# Designing a minibinder against archease

The starting design is a 63-residue helical minibinder that lies across a helix of the protein archease and the neighboring strands and loops. All structures and outcomes here are computed rather than measured, so read every binding effect as a prediction.

Target: MMPAFETFEHGADVGVRGFGNTLEEAFANGAKAMFSVMVDIERVEAKDTFEIECSSYDLETLFVEWLNRLLTLAGTERVVFSEFRVHIKDYNLKALALGERFDPKRHEPSVEVKGATYSMLKVEKKNHQFMAQCVVDV

Starting binder: MLTPEERERFRALFRSIPQVQRLLGYLPANPSPAEIEADLPMFEKKFERFYRDRPGVARRILQ

Modelled complex:
């Protein structure tokens, strides 16, 4: 049974990987992987909703744009996210990011993600399963 | 390999286009021109690696 997401070691940084039966699920679960590096995502309530729209040059650069737009939004709004609803058409993404105001006592923060990078970047479909991954700088 | 023209084009884009900043992981909210200039050398090196690894996409970014 494939997990929804996972993390992996990459030197001093961390790799994040999302899986899904659709491209949208893989992108959503890649975002879950990234926030799980920063906080205990199980402790984040999906009670506030934020909209994101972005586009890029291909699916792989779209994944990096997606993650980096989430980091910018989280920092600007001082929130953390635990749930994502993603729609992708061509290289255009529209999403809802769900979470709550960051609470350092309850969310058990770990490391800060400074940005998603193009290292180990891959978006692929194999056997009707989608996977999106990259290394995030910590 | 970045030509001098491509290098200057990247610098101009990085200074003014938030999407170019985000593609390389530069994420401060509303960075000042001074902050951008201080960080630019590191992000130029990141773009050089990106260009080497993904030249087709990099050329589209520079257009």
């Amino acid at each position: 049974m494939m997990p929804a997401f996972e993390t992996f070691e990459h030197g001093a940084d961390v790799g994040v990987r999302g899986f899904g039966n659709t491209l949208e699920e893989a992108f959503a679960n890649g975002a879950k992987a990234m926030f799980s590096v920063m906080v205990d995502i199980e402790r984040v309530e999906a009670k506030d909703t934020f909209e994101i729209e972005c586009s890029s040059y291909d699916l792989e650069t779209l994944f990096v744009e997606w993650l980096n737009r989430l980091l910018t939004l989280a920092g600007t709004e001082r929130v953390v996210f635990s749930e994502f609803r993603v729609h992708i058409k061509d290289y255009n993404l529209k999403a809802l990011a769900l979470g709550e105001r960051f609470d350092p006592k309850r969310h058990e923060p770990s490391v800060e993600v400074k940005g998603a990078t193009y290292s180990m970047l891959k978006v692929e479909k194999k056997n009707h399963q989608f996977m999106a991954q990259c290394v995030v700088d910590v | 390999m970045l030509t001098p023209e491509e290098r200057e084009r990247f610098r101009a884009l990085f200074r003014s286009i938030p999407q170019v900043q985000r593609l390389l992981g530069y994420l401060p909210a509303n960075p000042s021109p001074a902050e951008i200039e201080a960080d630019l050398p590191m992000f130029e090196k990141k773009f050089e690696r990106f260009y080497r690894d993904r030249p087709g996409v990099a050329r589209r970014i520079l257009q």

On binder helix 2, Gln19 hydrogen-bonds to the backbone of target Ser55, Arg22 forms a salt bridge with target Glu65, and Leu23 rests against target Tyr57, Thr61 and Tyr118. The binder's Leu27 meets target Asn68 and Leu71, its Phe50 meets target Tyr118, and its Arg54 pairs with target Glu60. On binder helix 4, Val57, Arg60 and Ile61 gather around target Tyr57.

All mutations are in the binder, and each round starts from the running best.

## Round 1: Ile17Asp

The predicted binding outlook for Ile17Asp is positive. Neither side chain at this loop position holds a steady target contact, so the contacts don't explain the gain. Asp17 carries forward.

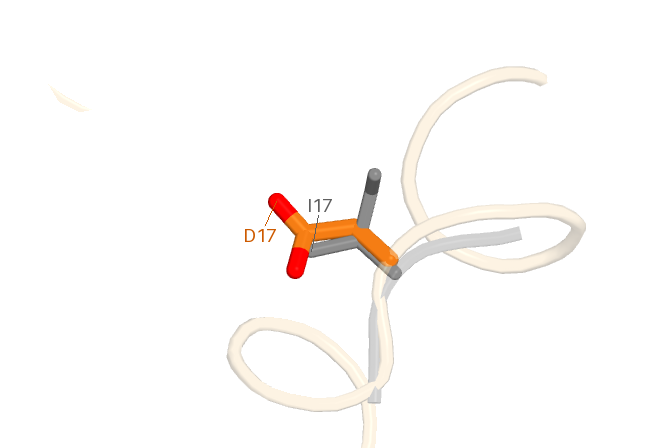
Ile17Asp, with the old side chain gray and the new one orange; target residues, blue in close-ups, are too distant to appear. The close-ups each come from a single predicted structure, whose polar contacts are dashed; the text follows the consensus of the predictions, so the two can differ.

## Round 2: Gln19Glu, Arg22Leu

Against the running best, Gln19Glu with Arg22Leu is predicted to make a poorer binder. Glu19 loses the hydrogen bond to target Ser55 and pairs with target Arg69, but also approaches the like-charged target Glu65. Leu22 keeps the packing but cannot form a salt bridge to that glutamate. Poorer charge matching is a plausible cause, and both mutations are dropped.

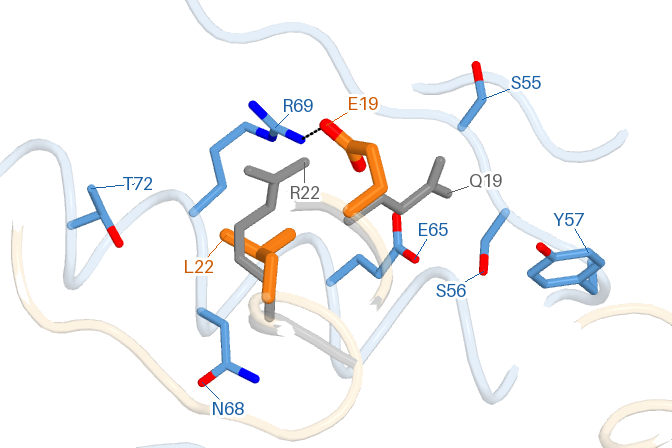
Gln19Glu and Arg22Leu near target Ser55, Glu65, Asn68 and Arg69.

## Round 3: Gly25Gln, Lys46Tyr, Phe50Tyr

Computed for Gly25Gln, Lys46Tyr and Phe50Tyr: much weaker binding, with no reliable placement on the target. Previously, binder Gly25 and Lys46 only grazed the surface, while Phe50 lay against target Thr61 and Tyr118. Added bulk may be responsible, though the mutations cannot be separated here. None is kept.

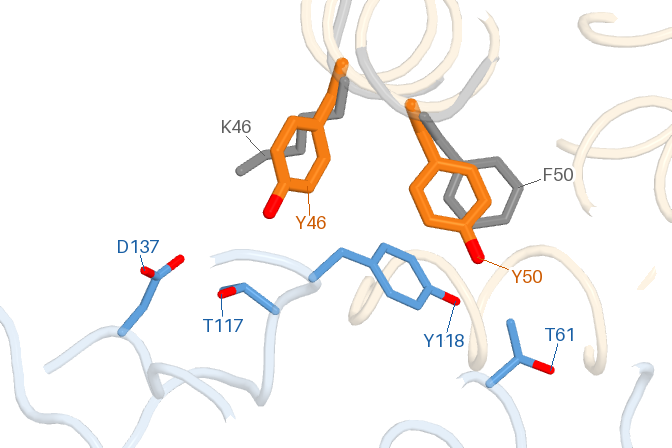
Lys46Tyr and Phe50Tyr overlaid on the earlier pose, with target Thr61, Tyr118 and Asp137.

## Round 4: Arg22Leu, Leu23Ala

For Arg22Leu with Leu23Ala, the predicted outlook is strongly negative, and the binder's position becomes uncertain. Helix 2 gives up both the charge that paired with target Glu65 and the leucine that covered target Thr61, probably loosening its hold. The running best stands.

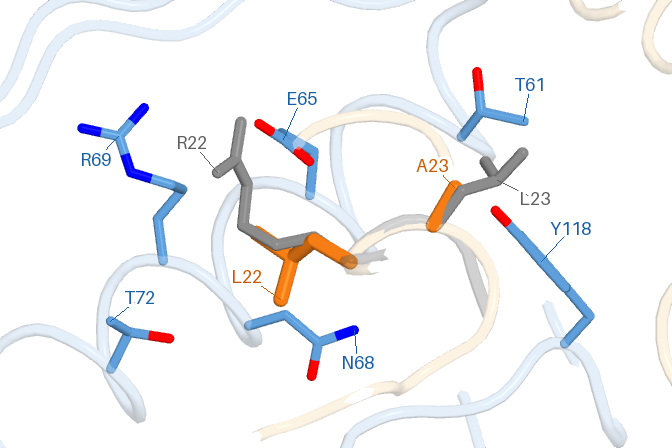
Arg22Leu and Leu23Ala overlaid on the earlier pose, with target Thr61, Glu65 and Arg69.

## Round 5: Leu27Phe, Val57Thr

Leu27Phe with Val57Thr is predicted to bind better than the running best. Binder loop residue 27 moves from target Asn68 and Leu71 to Lys114 and Gly115, where a flat ring may suit the exposed strand backbone. Thr57 trades packing against target Tyr57 for a hydrogen bond to target Asp58.

Meanwhile, binder Gln19 gains contacts with target Ser56 and Glu65, and binder Arg22 loses some packing. Either mutation could drive the gain, and both carry forward.

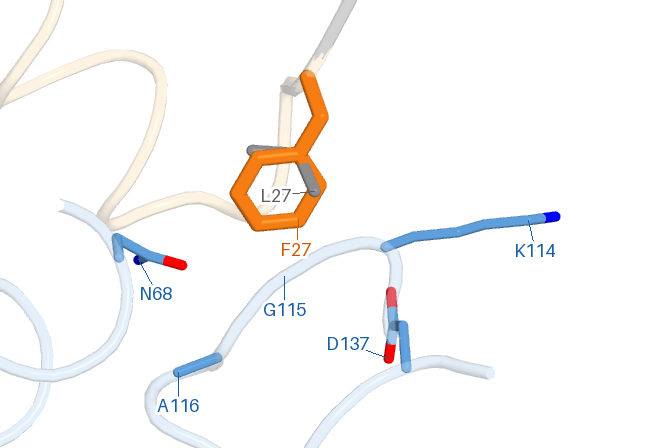
Leu27Phe near target Asn68, Lys114 and Gly115, with the old binder overlaid on the new pose.

## Round 6: Arg54Lys, Arg60Val

Computed binding for Arg54Lys with Arg60Val is much weaker. Lys54 preserves the salt bridge to target Glu60 but loses the hydrogen bond to the backbone of target Leu121. Val60 touches target Tyr57, whereas arginine bonded to that residue's backbone and paired with target Asp58. Arginine's branched hydrogen-bonding group seems valuable at one or both sites, and both arginines stay.

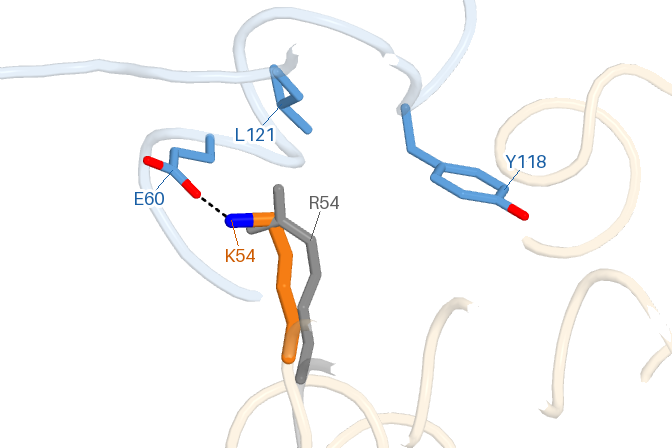
Arg54Lys beside target Glu60, Tyr118 and Leu121.

## Round 7: Phe50Tyr

The modeled outlook for Phe50Tyr alone is strongly negative. Either ring reaches from helix 3 to target Tyr118, and the small contact changes elsewhere don't explain the loss. The added hydroxyl may be costly to bury without a partner. Phe50 stays.

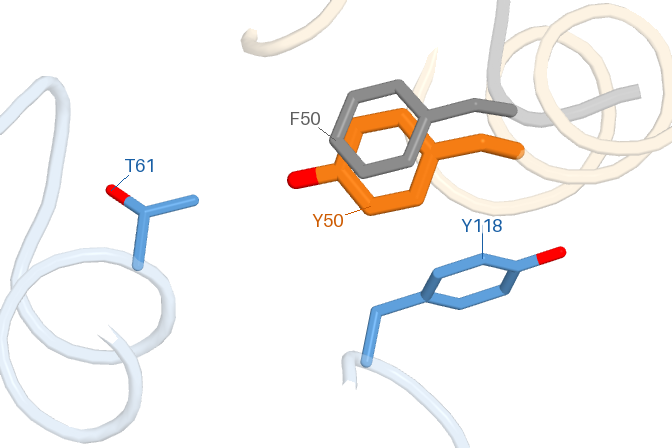
Phe50Tyr beside target Thr61 and Tyr118.

## Round 8: Thr57Glu, Ile61Val

Thr57Glu with Ile61Val is predicted to leave a far poorer binder, without a dependable pose. Glutamate puts negative charge where threonine bonded to target Asp58, while valine offers less surface to target Tyr57. Repulsion and thinner packing could both contribute. Neither is kept.

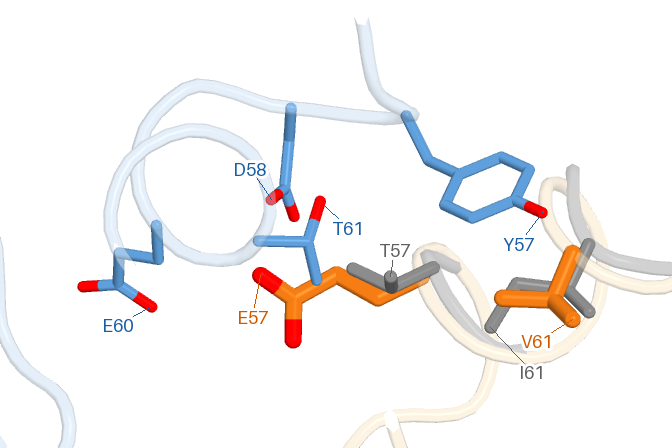
Thr57Glu and Ile61Val overlaid on the earlier pose, with target Tyr57, Asp58 and Glu60.

## Round 9: Arg54Phe, Arg60Leu

Computed for Arg54Phe with Arg60Leu: much weaker binding and no trustworthy pose. Hydrophobic side chains cannot reproduce the arginines' salt bridges to target Glu60 and Asp58, again suggesting that this acidic patch prefers polar partners. Both are discarded.

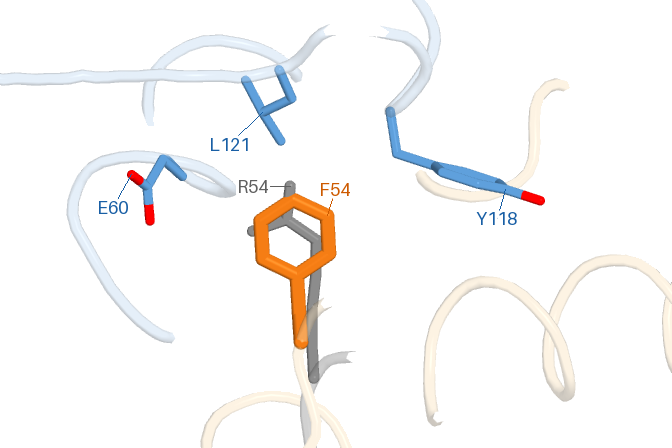
Arg54Phe with target Glu60, Tyr118 and Leu121.

## Round 10: Ala29Glu, Gly56Glu

Ala29Glu with Gly56Glu has a positive predicted outlook. Neither loop position 29 nor position 56 on helix 4 steadily touches the target, before or after, although binder Gln19 gains packing against target Tyr57. Replacing glycine might stabilize the helix, but the contacts offer little explanation. Both carry forward.

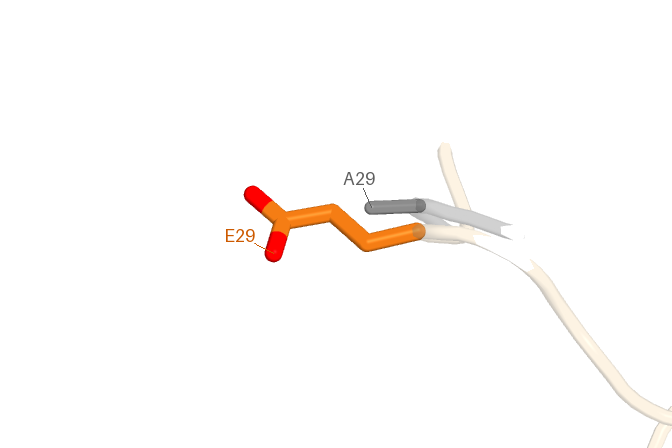
Ala29Glu, with no target residue near enough to draw.

## Round 11: Gln21Arg, Asp39Glu, Asp53Glu

Against the running best, Gln21Arg, Asp39Glu and Asp53Glu are predicted to make a better binder. Of these helix residues, Glu53 just brushes target Tyr118 and the others make no lasting contact. The benefit may be indirect: binder Phe27 now also reaches target Ala116 and Asp137, and binder Glu29 hydrogen-bonds to target Thr72, though some packing against target Tyr57 and Tyr118 disappears. All three carry forward.

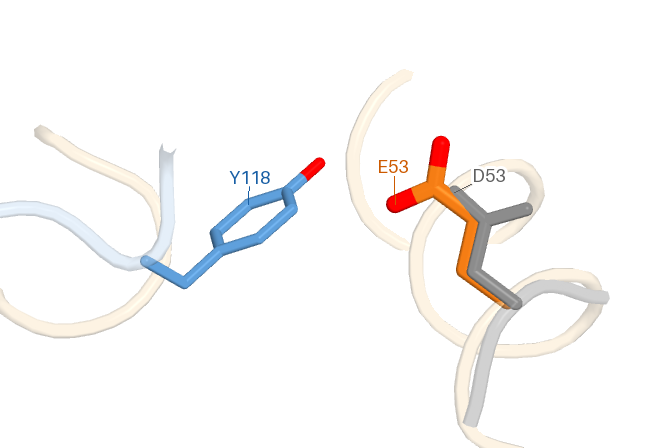
Asp53Glu beside target Tyr118.

## Round 12: Glu29Gln, Phe50Tyr

Computed binding weakens with Glu29Gln and Phe50Tyr. Gln29 retains the hydrogen bond to target Thr72 but loses the packing there. Tyr50 still meets target Tyr118, while binder Arg54 loses packing against target Leu121. Round 7 makes the tyrosine the likelier cause. Neither is kept.

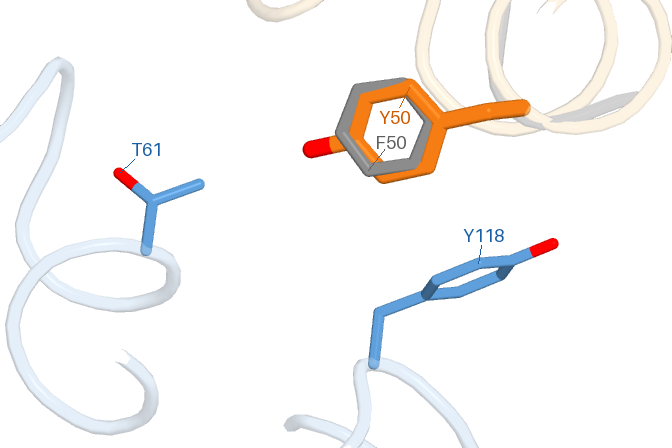
Phe50Tyr with target Thr61 and Tyr118.

## Round 13: Val20Leu, Leu23Ala

The predicted outlook for Val20Leu with Leu23Ala is strongly negative. The binder shifts, and its residue 20 skims target Tyr118 instead of Tyr57. Ala23 also meets target Tyr118, through packing and a backbone hydrogen bond, abandoning leucine's contacts with target Thr61 and Val64. Binder Gln19 loses its hydrogen bonds, suggesting that Leu23 helps position helix 2. Both mutations are dropped.

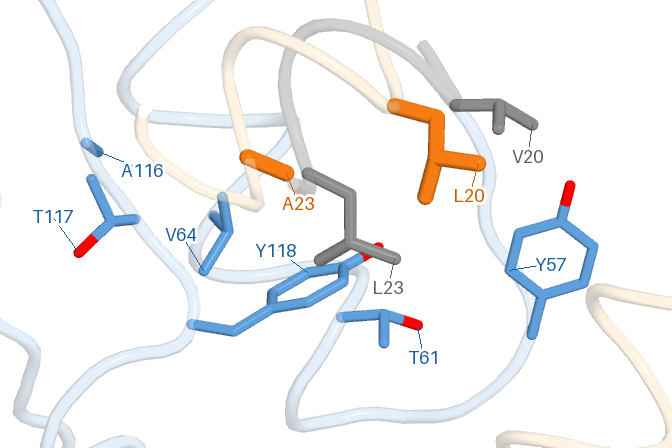
Val20Leu and Leu23Ala among target Tyr57, Thr61, Val64 and Tyr118.

## Round 14: Gln19Glu, Ile61Val

Gln19Glu with Ile61Val is expected to bind far more poorly than the running best. Glu19 forfeits the hydrogen bonds to target Ser55 and Ser56 and sits near the negative target Glu65. Binder Leu23 also slips off target Val64. Since Val61 still touches target Tyr57, exchanging an amide for an acid is the more probable cause. Neither is kept.

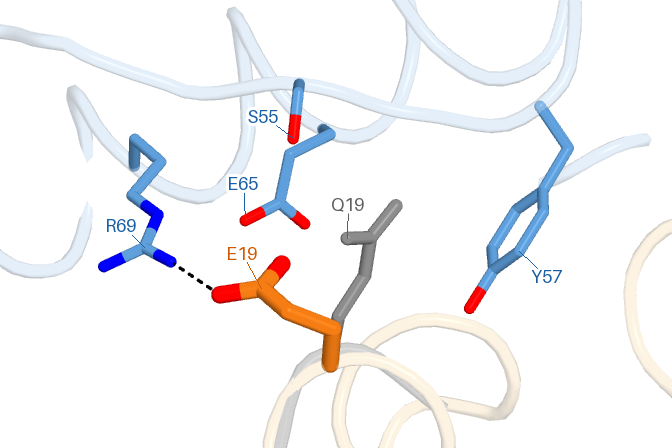
Gln19Glu near target Ser55, Glu65 and Arg69, with the old binder overlaid on the new pose.

## Round 15: Leu23Val, Glu29Ser

Computed for Leu23Val with Glu29Ser: much weaker binding. Val23 reaches target Thr61 but no longer Val64, and Ser29 loses target Thr72. Both side chains appear too short for their former contacts, and new packing elsewhere does not compensate. The running best stands.

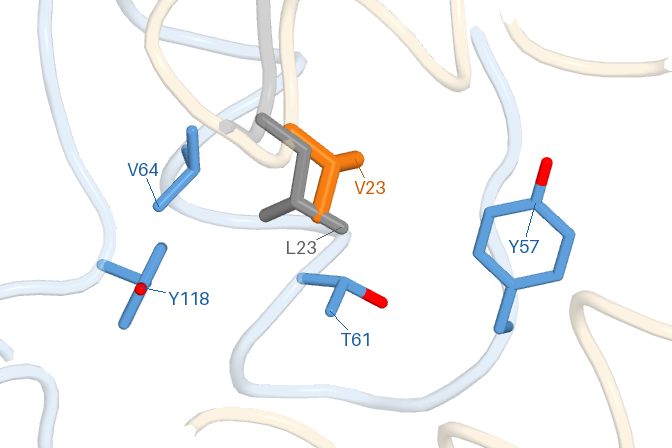
Leu23Val among target Tyr57, Thr61, Val64 and Tyr118.

## Round 16: Leu23Gly, Arg54Gln

Leu23Gly with Arg54Gln has a negative predicted outlook. Gly23 exchanges packing against target Thr61 and Val64 for a backbone hydrogen bond with target Tyr118. Gln54 loses the salt bridge but still hydrogen-bonds to target Glu60 and Leu121. Those bonds, plus new packing by binder Val20 and Leu24, may explain why the loss is milder than in other rounds that shrink Leu23. Neither is kept.

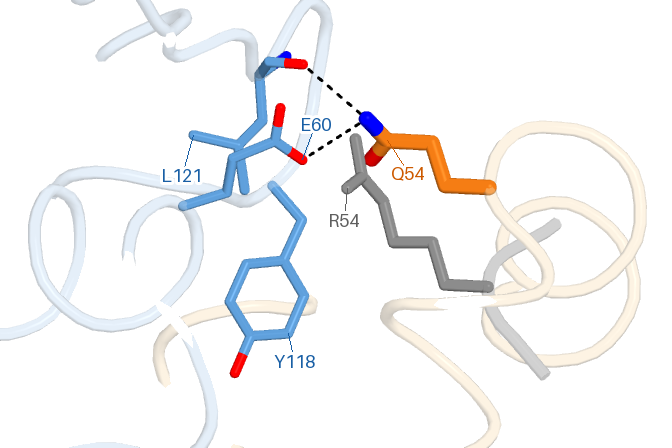
Arg54Gln beside target Glu60, Tyr118 and Leu121.

## Round 17: Gln19Glu, Phe27Lys, Thr57Glu

Gln19Glu, Phe27Lys and Thr57Glu are predicted to make a far poorer binder, with no convincing placement. Judging from the earlier pose, they would put acids near target Glu65 and Asp58 and remove the ring lying over target Lys114 to Ala116. Any of these could hurt, and all are discarded.

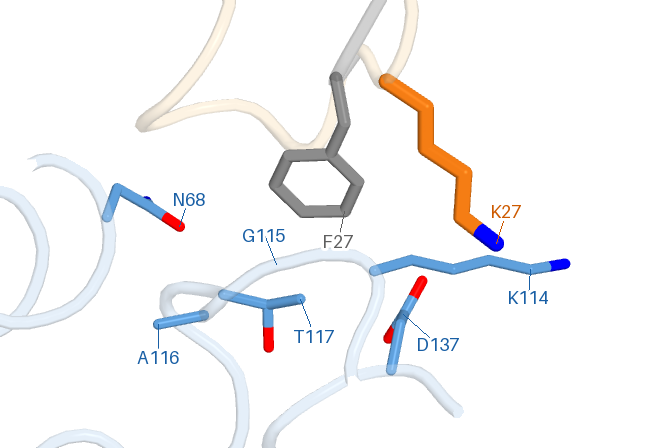
Phe27Lys overlaid on the earlier pose, with target Lys114, Gly115, Ala116 and Asp137.

## The best design and what archease wants

The overall best comes from round 11 and is predicted to bind far better than the start, with a confidently modeled interface. It carries Ile17Asp, Gln21Arg, Leu27Phe, Ala29Glu, Asp39Glu, Asp53Glu, Gly56Glu and Val57Thr.

Final binder: MLTPEERERFRALFRSDPQVRRLLGYFPENPSPAEIEAELPMFEKKFERFYRERPETARRILQ

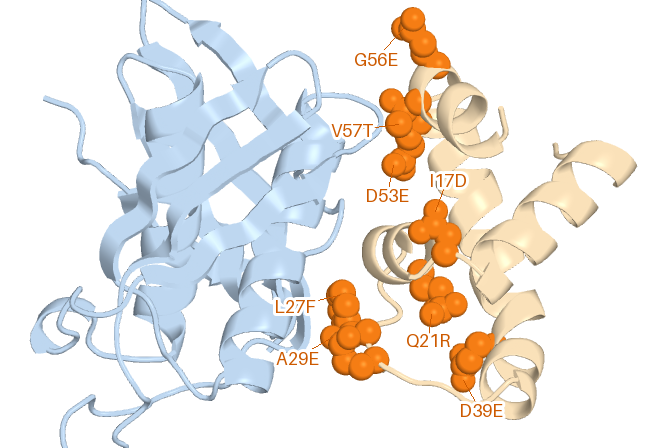
The final complex, with the target pale blue, the binder pale orange and side chains that differ from the start as orange spheres.

The predictions favor hydrophobic packing by the binder's Leu23 against target Thr61 and Val64, its Phe27 over target Lys114 to Ala116, its Phe50 against target Tyr118, and its Ile61 against target Tyr57.

Around these, they favor matched polar groups on the binder: a neutral amide at 19 for target Ser55 and Ser56, glutamate at 29 for target Thr72, and threonine at 57 for target Asp58. Binder arginines at 22, 54 and 60 engage target Glu65, Glu60 and the Tyr57 backbone, respectively. Mutations away from the interface can also help.

The predictions disfavor variants with acids at binder positions 19 or 57, a smaller residue at 23, or replacements for those arginines, although these were always tested in combination. The most direct warning concerns binder position 50, where adding a hydroxyl is enough to weaken predicted binding sharply.